# Substitutions in a minibinder against ribosome-binding factor A

The target was ribosome-binding factor A from Thermotoga maritima.

Target sequence: MNPAYRKAMLESEIQKLLMEALQQLRDPRLKKDFVTFSRVELSKDKRYADVYVSFLGTPEERKETVEILNRAKGFFRTFIAKNLRLYVAPEIRFYEDKGIEASVKVHQLLVQLGYDPLKDKEKKEEDKEEE

Starting binder sequence: PYDLIPIVRHPDGLSDDALQYAETELSALLIFLINYVRDNPGDEAVKAEAAEGLKAIKAAVKRIRLKSKRVDRFIRMLEEAIAQ

In silico complex, binder last:
């Protein structure tokens, strides 16, 4: 068996599973359409998974959403353990996503999906004219 | 650096998994920008930064042919936030 699930592959699979688990979580206070798990970071020893939560709302609503998710972390941990067949699942910790520059992330997304960035770049060289 | 990109395809059409991944990523970016503008009322530099992000997002949606009611809704909400 390959000992390396690459960290990034495992993080991506956990992210997908967390979104699936969210749809099964029954909490009427959660506006699930406004929740996205934008990033998962596994610790080096894989004992913890830090999950960054994007929620559309006021600062107070964003904090409340993260608190609700953290109170349900056992549900998420169990869901992950079952679906990845892990003997010991990481502890799930939810944090508010502080974000980063959107244009950079869009570029990185397009590259990840196999689209080349702009290739037409420099061609306006009127550089050398004798006169 | 061999950080894996979750679902990579080069065909003209993206797989359902790739489109779902893109929808998730674009939704998160839109949510961030809407909150960013709303948390900083009256800040024209914030609006300008959000408008640049919005432009890039709309181009990506068109290029990958993403069909998502949620992304479309967030785009409209961001446009409204910037306009205020």

All structures and outcomes were predicted by computation, and none was measured in an experiment.

## Y21->M/N35->Y

Predicted engagement of the target by the Y21->M/N35->Y variant waned, so the starting design remained the reference, the best design so far. On the binder's second helix, Y21 had rested against target L109 and hydrogen-bonded to Q112. Binder N35 had hydrogen-bonded to the target backbone at F55 and G57. The variant could not be placed reliably. Tyrosine may have been too long to replace the compact asparagine amide, although methionine also removed the hydroxyl at position 21.

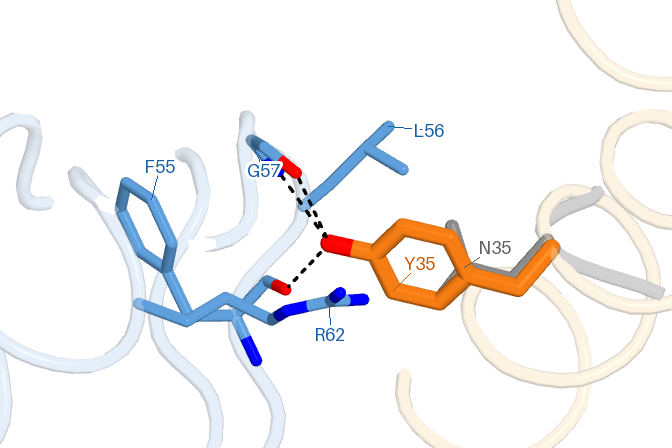
Binder N35->Y near target F55, L56, G57 and R62, with the old binder laid onto the new pose, the old side chain gray, the new one orange and target residues blue. The close-ups each come from a single predicted structure, whose polar contacts are dashed; the text follows the consensus of the predictions, so the two can differ.

## H10->Y/N35->Y

The takeaway for H10->Y/N35->Y was that predicted binding deteriorated, again without a dependable pose. Binder H10, in the first helix, had only grazed target G114, whereas binder N35 had supported its backbone hydrogen bonds by packing against target L56 and R62. As the substitution shared with the previous variant, N35->Y was the likelier cause, though it was not tested alone.

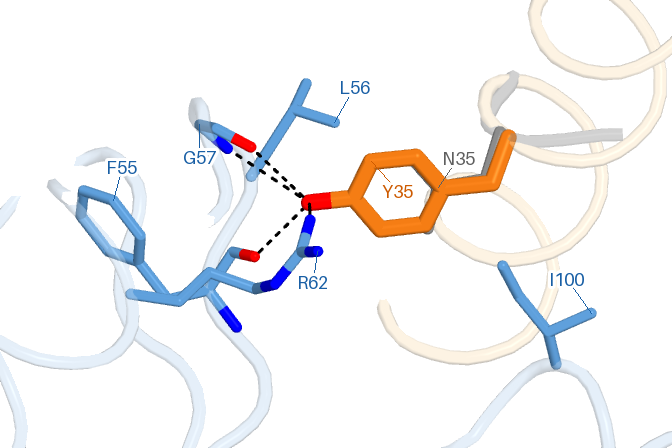
Binder N35->Y near target F55, L56, G57, R62 and I100, with the old binder superimposed on the new pose.

## Y2->S/D17->Q

Y2->S/D17->Q made modelled binding no different, and the reference stayed. In the second helix, binder D17 had formed a salt bridge with target K16, while the neutral glutamine merely brushed target S12. Position 2, in the binder's opening loop, held no lasting contact either way, but neighboring D3 gained contacts with target A4 and Y5. Either the salt bridge contributed little or changes elsewhere offset its loss.

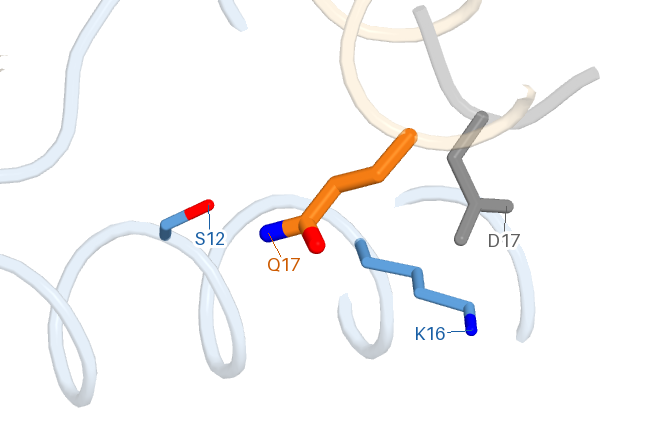
Binder D17->Q with target S12 and K16.

## R38->T/A56->S

Under R38->T/A56->S, the interface was predicted to become weaker, and the pair was dropped. Binder A56, in the third helix, had lain against target V106, and binder R38 had skimmed target L56. No trustworthy pose emerged, so the cause was unclear. Threonine and serine both favor helices less than the residues they replaced, which may have mattered.

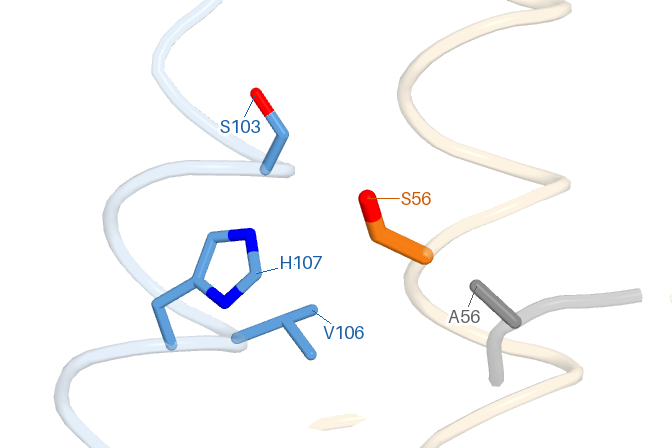
Binder A56->S with target S103, V106 and H107.

## I5->Y/R38->V

I5->Y/R38->V on the binder left computed binding flat against the reference. In the opening loop, isoleucine had lightly touched target Q112, and tyrosine added only faint contacts with target S12 and L113. Valine at binder position 38 made no persistent contact. Elsewhere, binder Y2 reached target N2 and A4, while binder A60 left target L110. The arginine appeared dispensable, but neither substitution was kept.

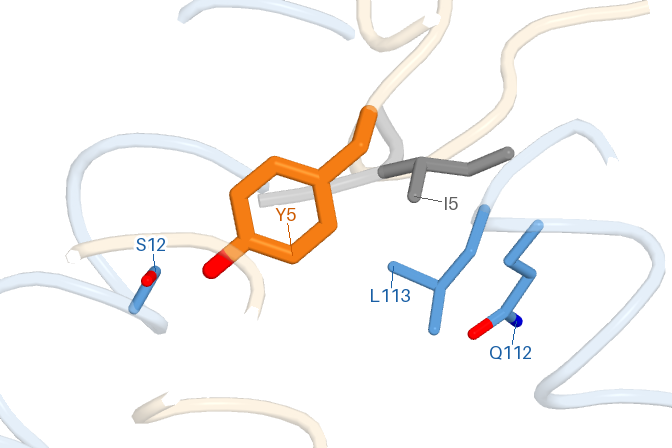
Binder I5->Y with target S12, Q112 and L113.

## F32->H/D39->E

The F32->H/D39->E variant looked like neither a better nor a worse binder than the reference in the predictions. Both sites lay in the second helix. Binder F32 had packed against target K98 and G99; histidine, a smaller and polar ring, met target D97 and G99 and hydrogen-bonded to S54. Binder E39 preserved the aspartate's salt bridge to target R62 and also touched P59. Retaining a ring and a negative charge plausibly explained the tie, which left the reference in place.

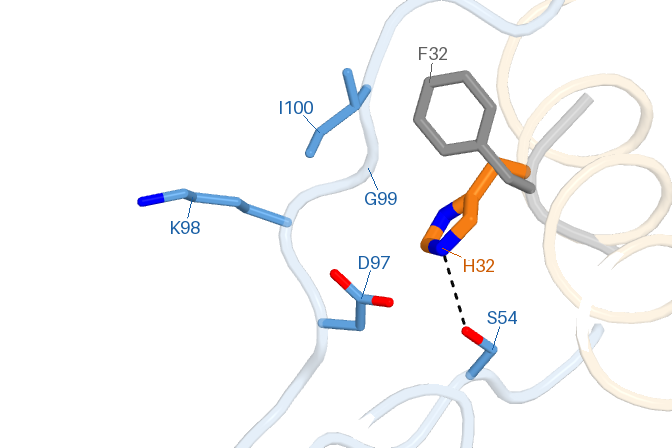
Binder F32->H with target S54, D97, K98, G99 and I100.

## E23->Q/E25->Q

Predicted engagement of the target by the E23->Q/E25->Q variant intensified, and it became the reference. Binder E25, in the second helix, had leaned on target L109. Glutamine kept that contact and added a hydrogen bond to the backbone of target S38. Unlike glutamate, glutamine is uncharged and can donate hydrogen bonds, which may have suited a site close to the target backbone. Binder position 23 had no stable contact before or after, but removing its charge could also have contributed.

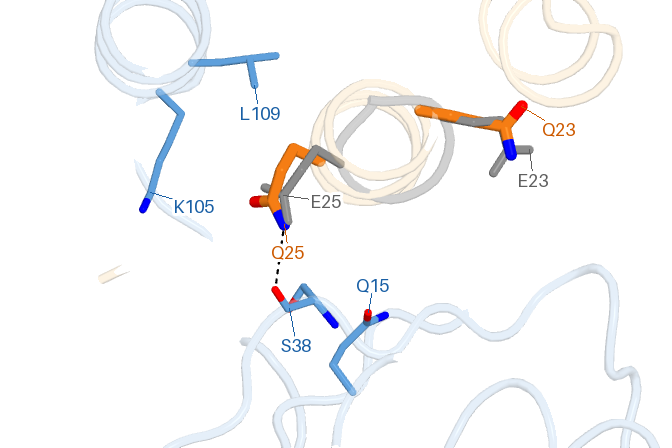
Binder E25->Q and E23->Q with target Q15, S38, K105 and L109.

## F32->H/I34->L

For F32->H/I34->L, the takeaway was that predicted binding held steady, and the pair was set aside. Binder H32 hydrogen-bonded to target S54 and D97, while binder L34 packed against target L56 as isoleucine had. The added hydrogen bonds brought no net benefit, perhaps because polar groups must give up bonds to water in order to form them.

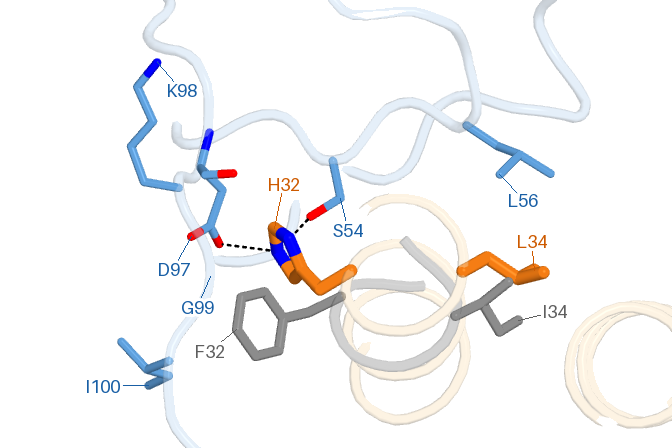
Binder F32->H/I34->L with target S54, L56, D97, K98 and G99.

## L4->W/R38->W

L4->W/R38->W made no appreciable difference to computed binding. Binder L4, in the opening loop, had touched target Y5, whereas tryptophan lay against target A8 and Q112. Binder W38 turned a glancing contact with target L56 into fuller packing. Meanwhile, binder Y21 lost its hydrogen bond to target Q112, and binder I64 lost contact with target L113. The large rings seemed to redistribute contacts more than improve them, and were not carried forward.

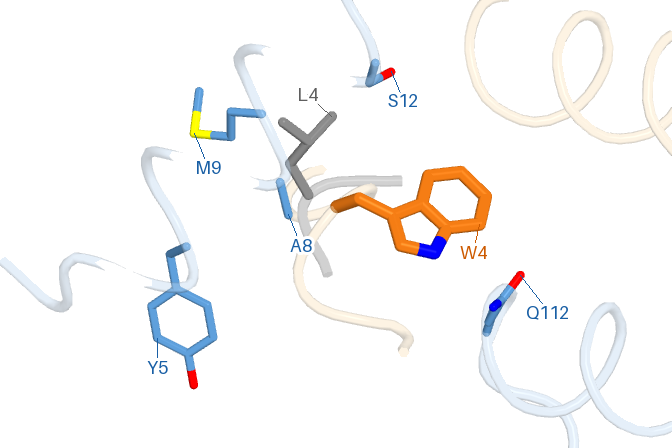
Binder L4->W with target Y5, A8, M9, S12 and Q112.

## P11->V/I31->D

Under P11->V/I31->D, the interface was expected to become far weaker, and no convincing pose was found. Binder I31, in the second helix, had nestled against target S54, F55 and L56, while binder P11, in the first, had scarcely reached target Y115. Burying a charge where a hydrocarbon side chain sat is usually costly, so aspartate was the more probable cause, though the pairing prevented proof.

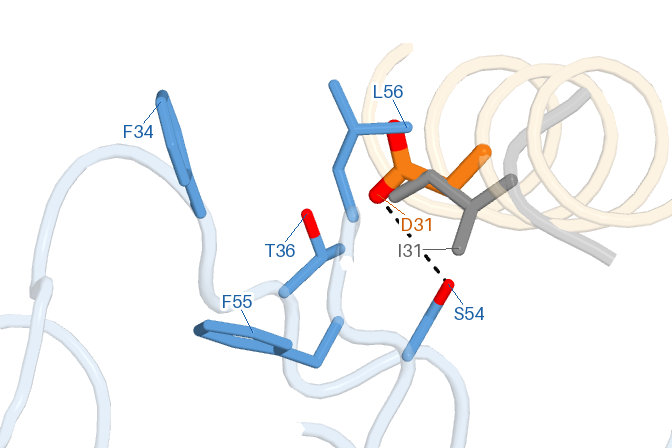
Binder I31->D with target F34, T36, S54, F55 and L56.

## D17->Y/A28->Q

D17->Y/A28->Q on the binder sent predicted binding far below the reference, with no reliable placement on the target. Tyrosine removed the charge that paired with target K16, but the earlier variant with glutamine there had tolerated that loss. Binder A28, in the second helix, had sat just within reach of target T36, S38 and S54. A longer side chain may have crowded that space, although the bulk of Y17 could not be excluded.

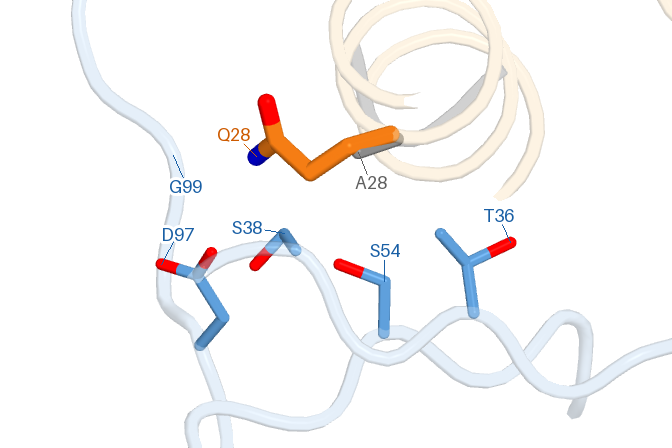
Binder A28->Q with target T36, S38, S54, D97 and G99.

## P11->I/A56->D

The P11->I/A56->D variant was predicted to be a better binder than the reference, and replaced it. Binder D56 retained the alanine's contact with target V106 and added a hydrogen bond to target S103, whose hydroxyl is a natural partner for a carboxylate. Binder I11 lost the proline's faint contact with target Y115. The gain could have come from the new bond or from an effect of removing proline on the first helix.

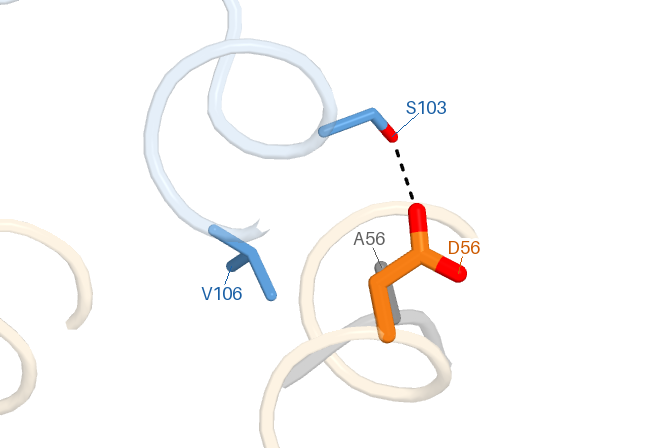
Binder A56->D with target S103 and V106.

## R9->A/D56->A

Modelled engagement of the target by the R9->A/D56->A variant intensified, making it the new reference. Restoring binder A56 removed the hydrogen bond to target S103 and left only a light touch on target L110. Binder position 9, in the first helix, had no regular contact in either form. The pose shifted: binder L29 met target V106 and binder R73 formed a salt bridge with target D33, while binder Y21 and L26 left target L109.

Aspartate at position 56 was therefore not required. Across this variant and the previous one, the net change was R9->A/P11->I, suggesting that the first helix influenced the fit indirectly.

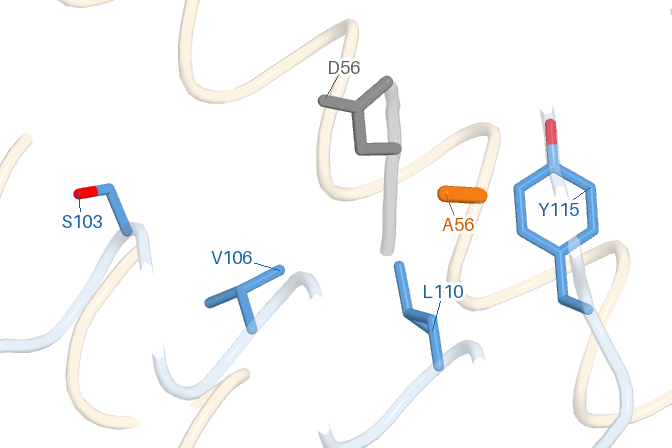
Binder D56->A with target S103, V106, L110 and Y115.

## T24->E/K55->R

The takeaway for T24->E/K55->R was that computed binding held steady, so the reference stood. Binder T24, in the second helix, had grazed target Q15, T36 and F37; glutamate packed against target M19 and hydrogen-bonded to T36. However, binder R70 lost its own bond to target T36, and binder R73 lost its salt bridge, so gains and losses may have cancelled. Binder position 55, in the third helix, formed no lasting contact with either side chain.

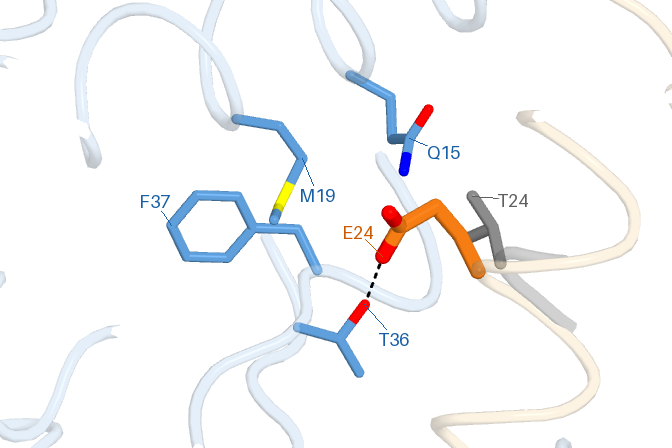
Binder T24->E with target Q15, M19, T36 and F37.

## P1->V/D17->E

P1->V/D17->E made predicted binding no different and was not retained. Although binder E17 kept the negative charge, the salt bridge to target K16 dwindled to a marginal contact. The binder's first residue remained without a steady partner. In a shifted pose, binder D3 and P6 reached target K119, while binder L29 left target V106. Once more, the salt bridge at position 17 seemed replaceable.

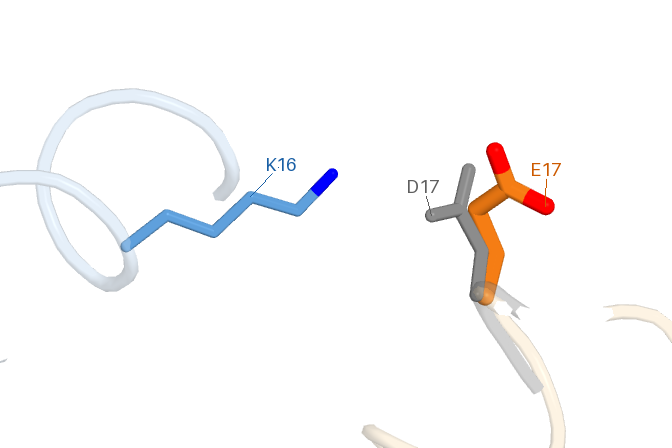
Binder D17->E with target K16, the old binder overlaid on the new pose.

## T24->R/F32->H

Under T24->R/F32->H, the modelled interface became neither stronger nor weaker, and the reference was unchanged. Binder R24 only skimmed target Q15, M19 and T36, as loosely engaged as threonine had been. Binder H32 rested on target G99 like phenylalanine, this time without hydrogen bonds. The pose moved, bringing target K121 into a salt bridge with binder E52 but also near the like-charged binder K55, effects that may have offset each other.

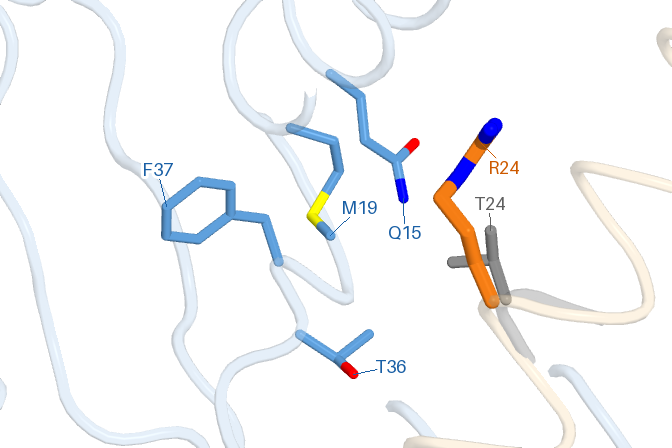
Binder T24->R with target Q15, M19, T36 and F37.

## The resulting design and what the target favored

The best design carried R9->A/P11->I/E23->Q/E25->Q. It was predicted to bind far better than the starting design, with a confidently modelled interface.

Final binder sequence: PYDLIPIVAHIDGLSDDALQYAQTQLSALLIFLINYVRDNPGDEAVKAEAAEGLKAIKAAVKRIRLKSKRVDRFIRMLEEAIAQ

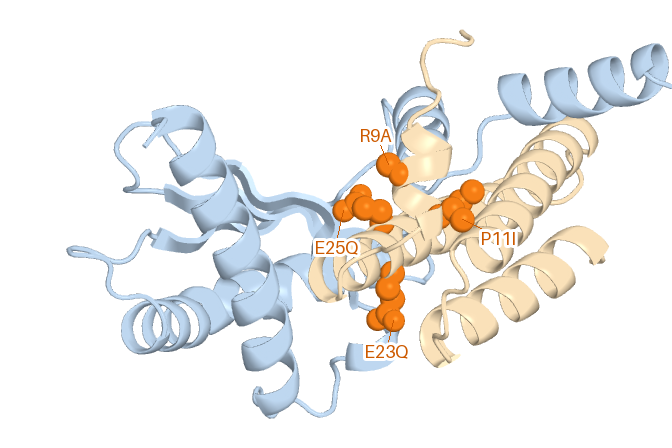
The whole final complex, with the target pale blue, the binder pale orange and the side chains that differ from the start as orange spheres.

The predictions favored a hydrophobic cluster around target L56, supplied by binder I31, I34, F74 and M77, with further packing from binder L29 on target V106 and binder I64 on target L113. Neutral amides suited the target's exposed backbone, with binder N35 bonding to target F55 and G57, and binder Q25 to target S38. Charged side chains completed the interface. Binder D39 paired with target R62, binder R73 paired with target D33, and binder R70 hydrogen-bonded to target D33, V35 and T36. Many of these positions were never varied, so their importance was inferred from contacts alone.

On the binder, the predictions accepted phenylalanine or histidine at 32, isoleucine or leucine at 34, and either acid at 39. They favored A9 together with I11, though neither held a steady contact. Extra bulk in the opening loop brought no net gain. The likeliest things to avoid, each inferred from paired substitutions, were a charge at 31, a long side chain at 28 and a bulky ring in place of N35.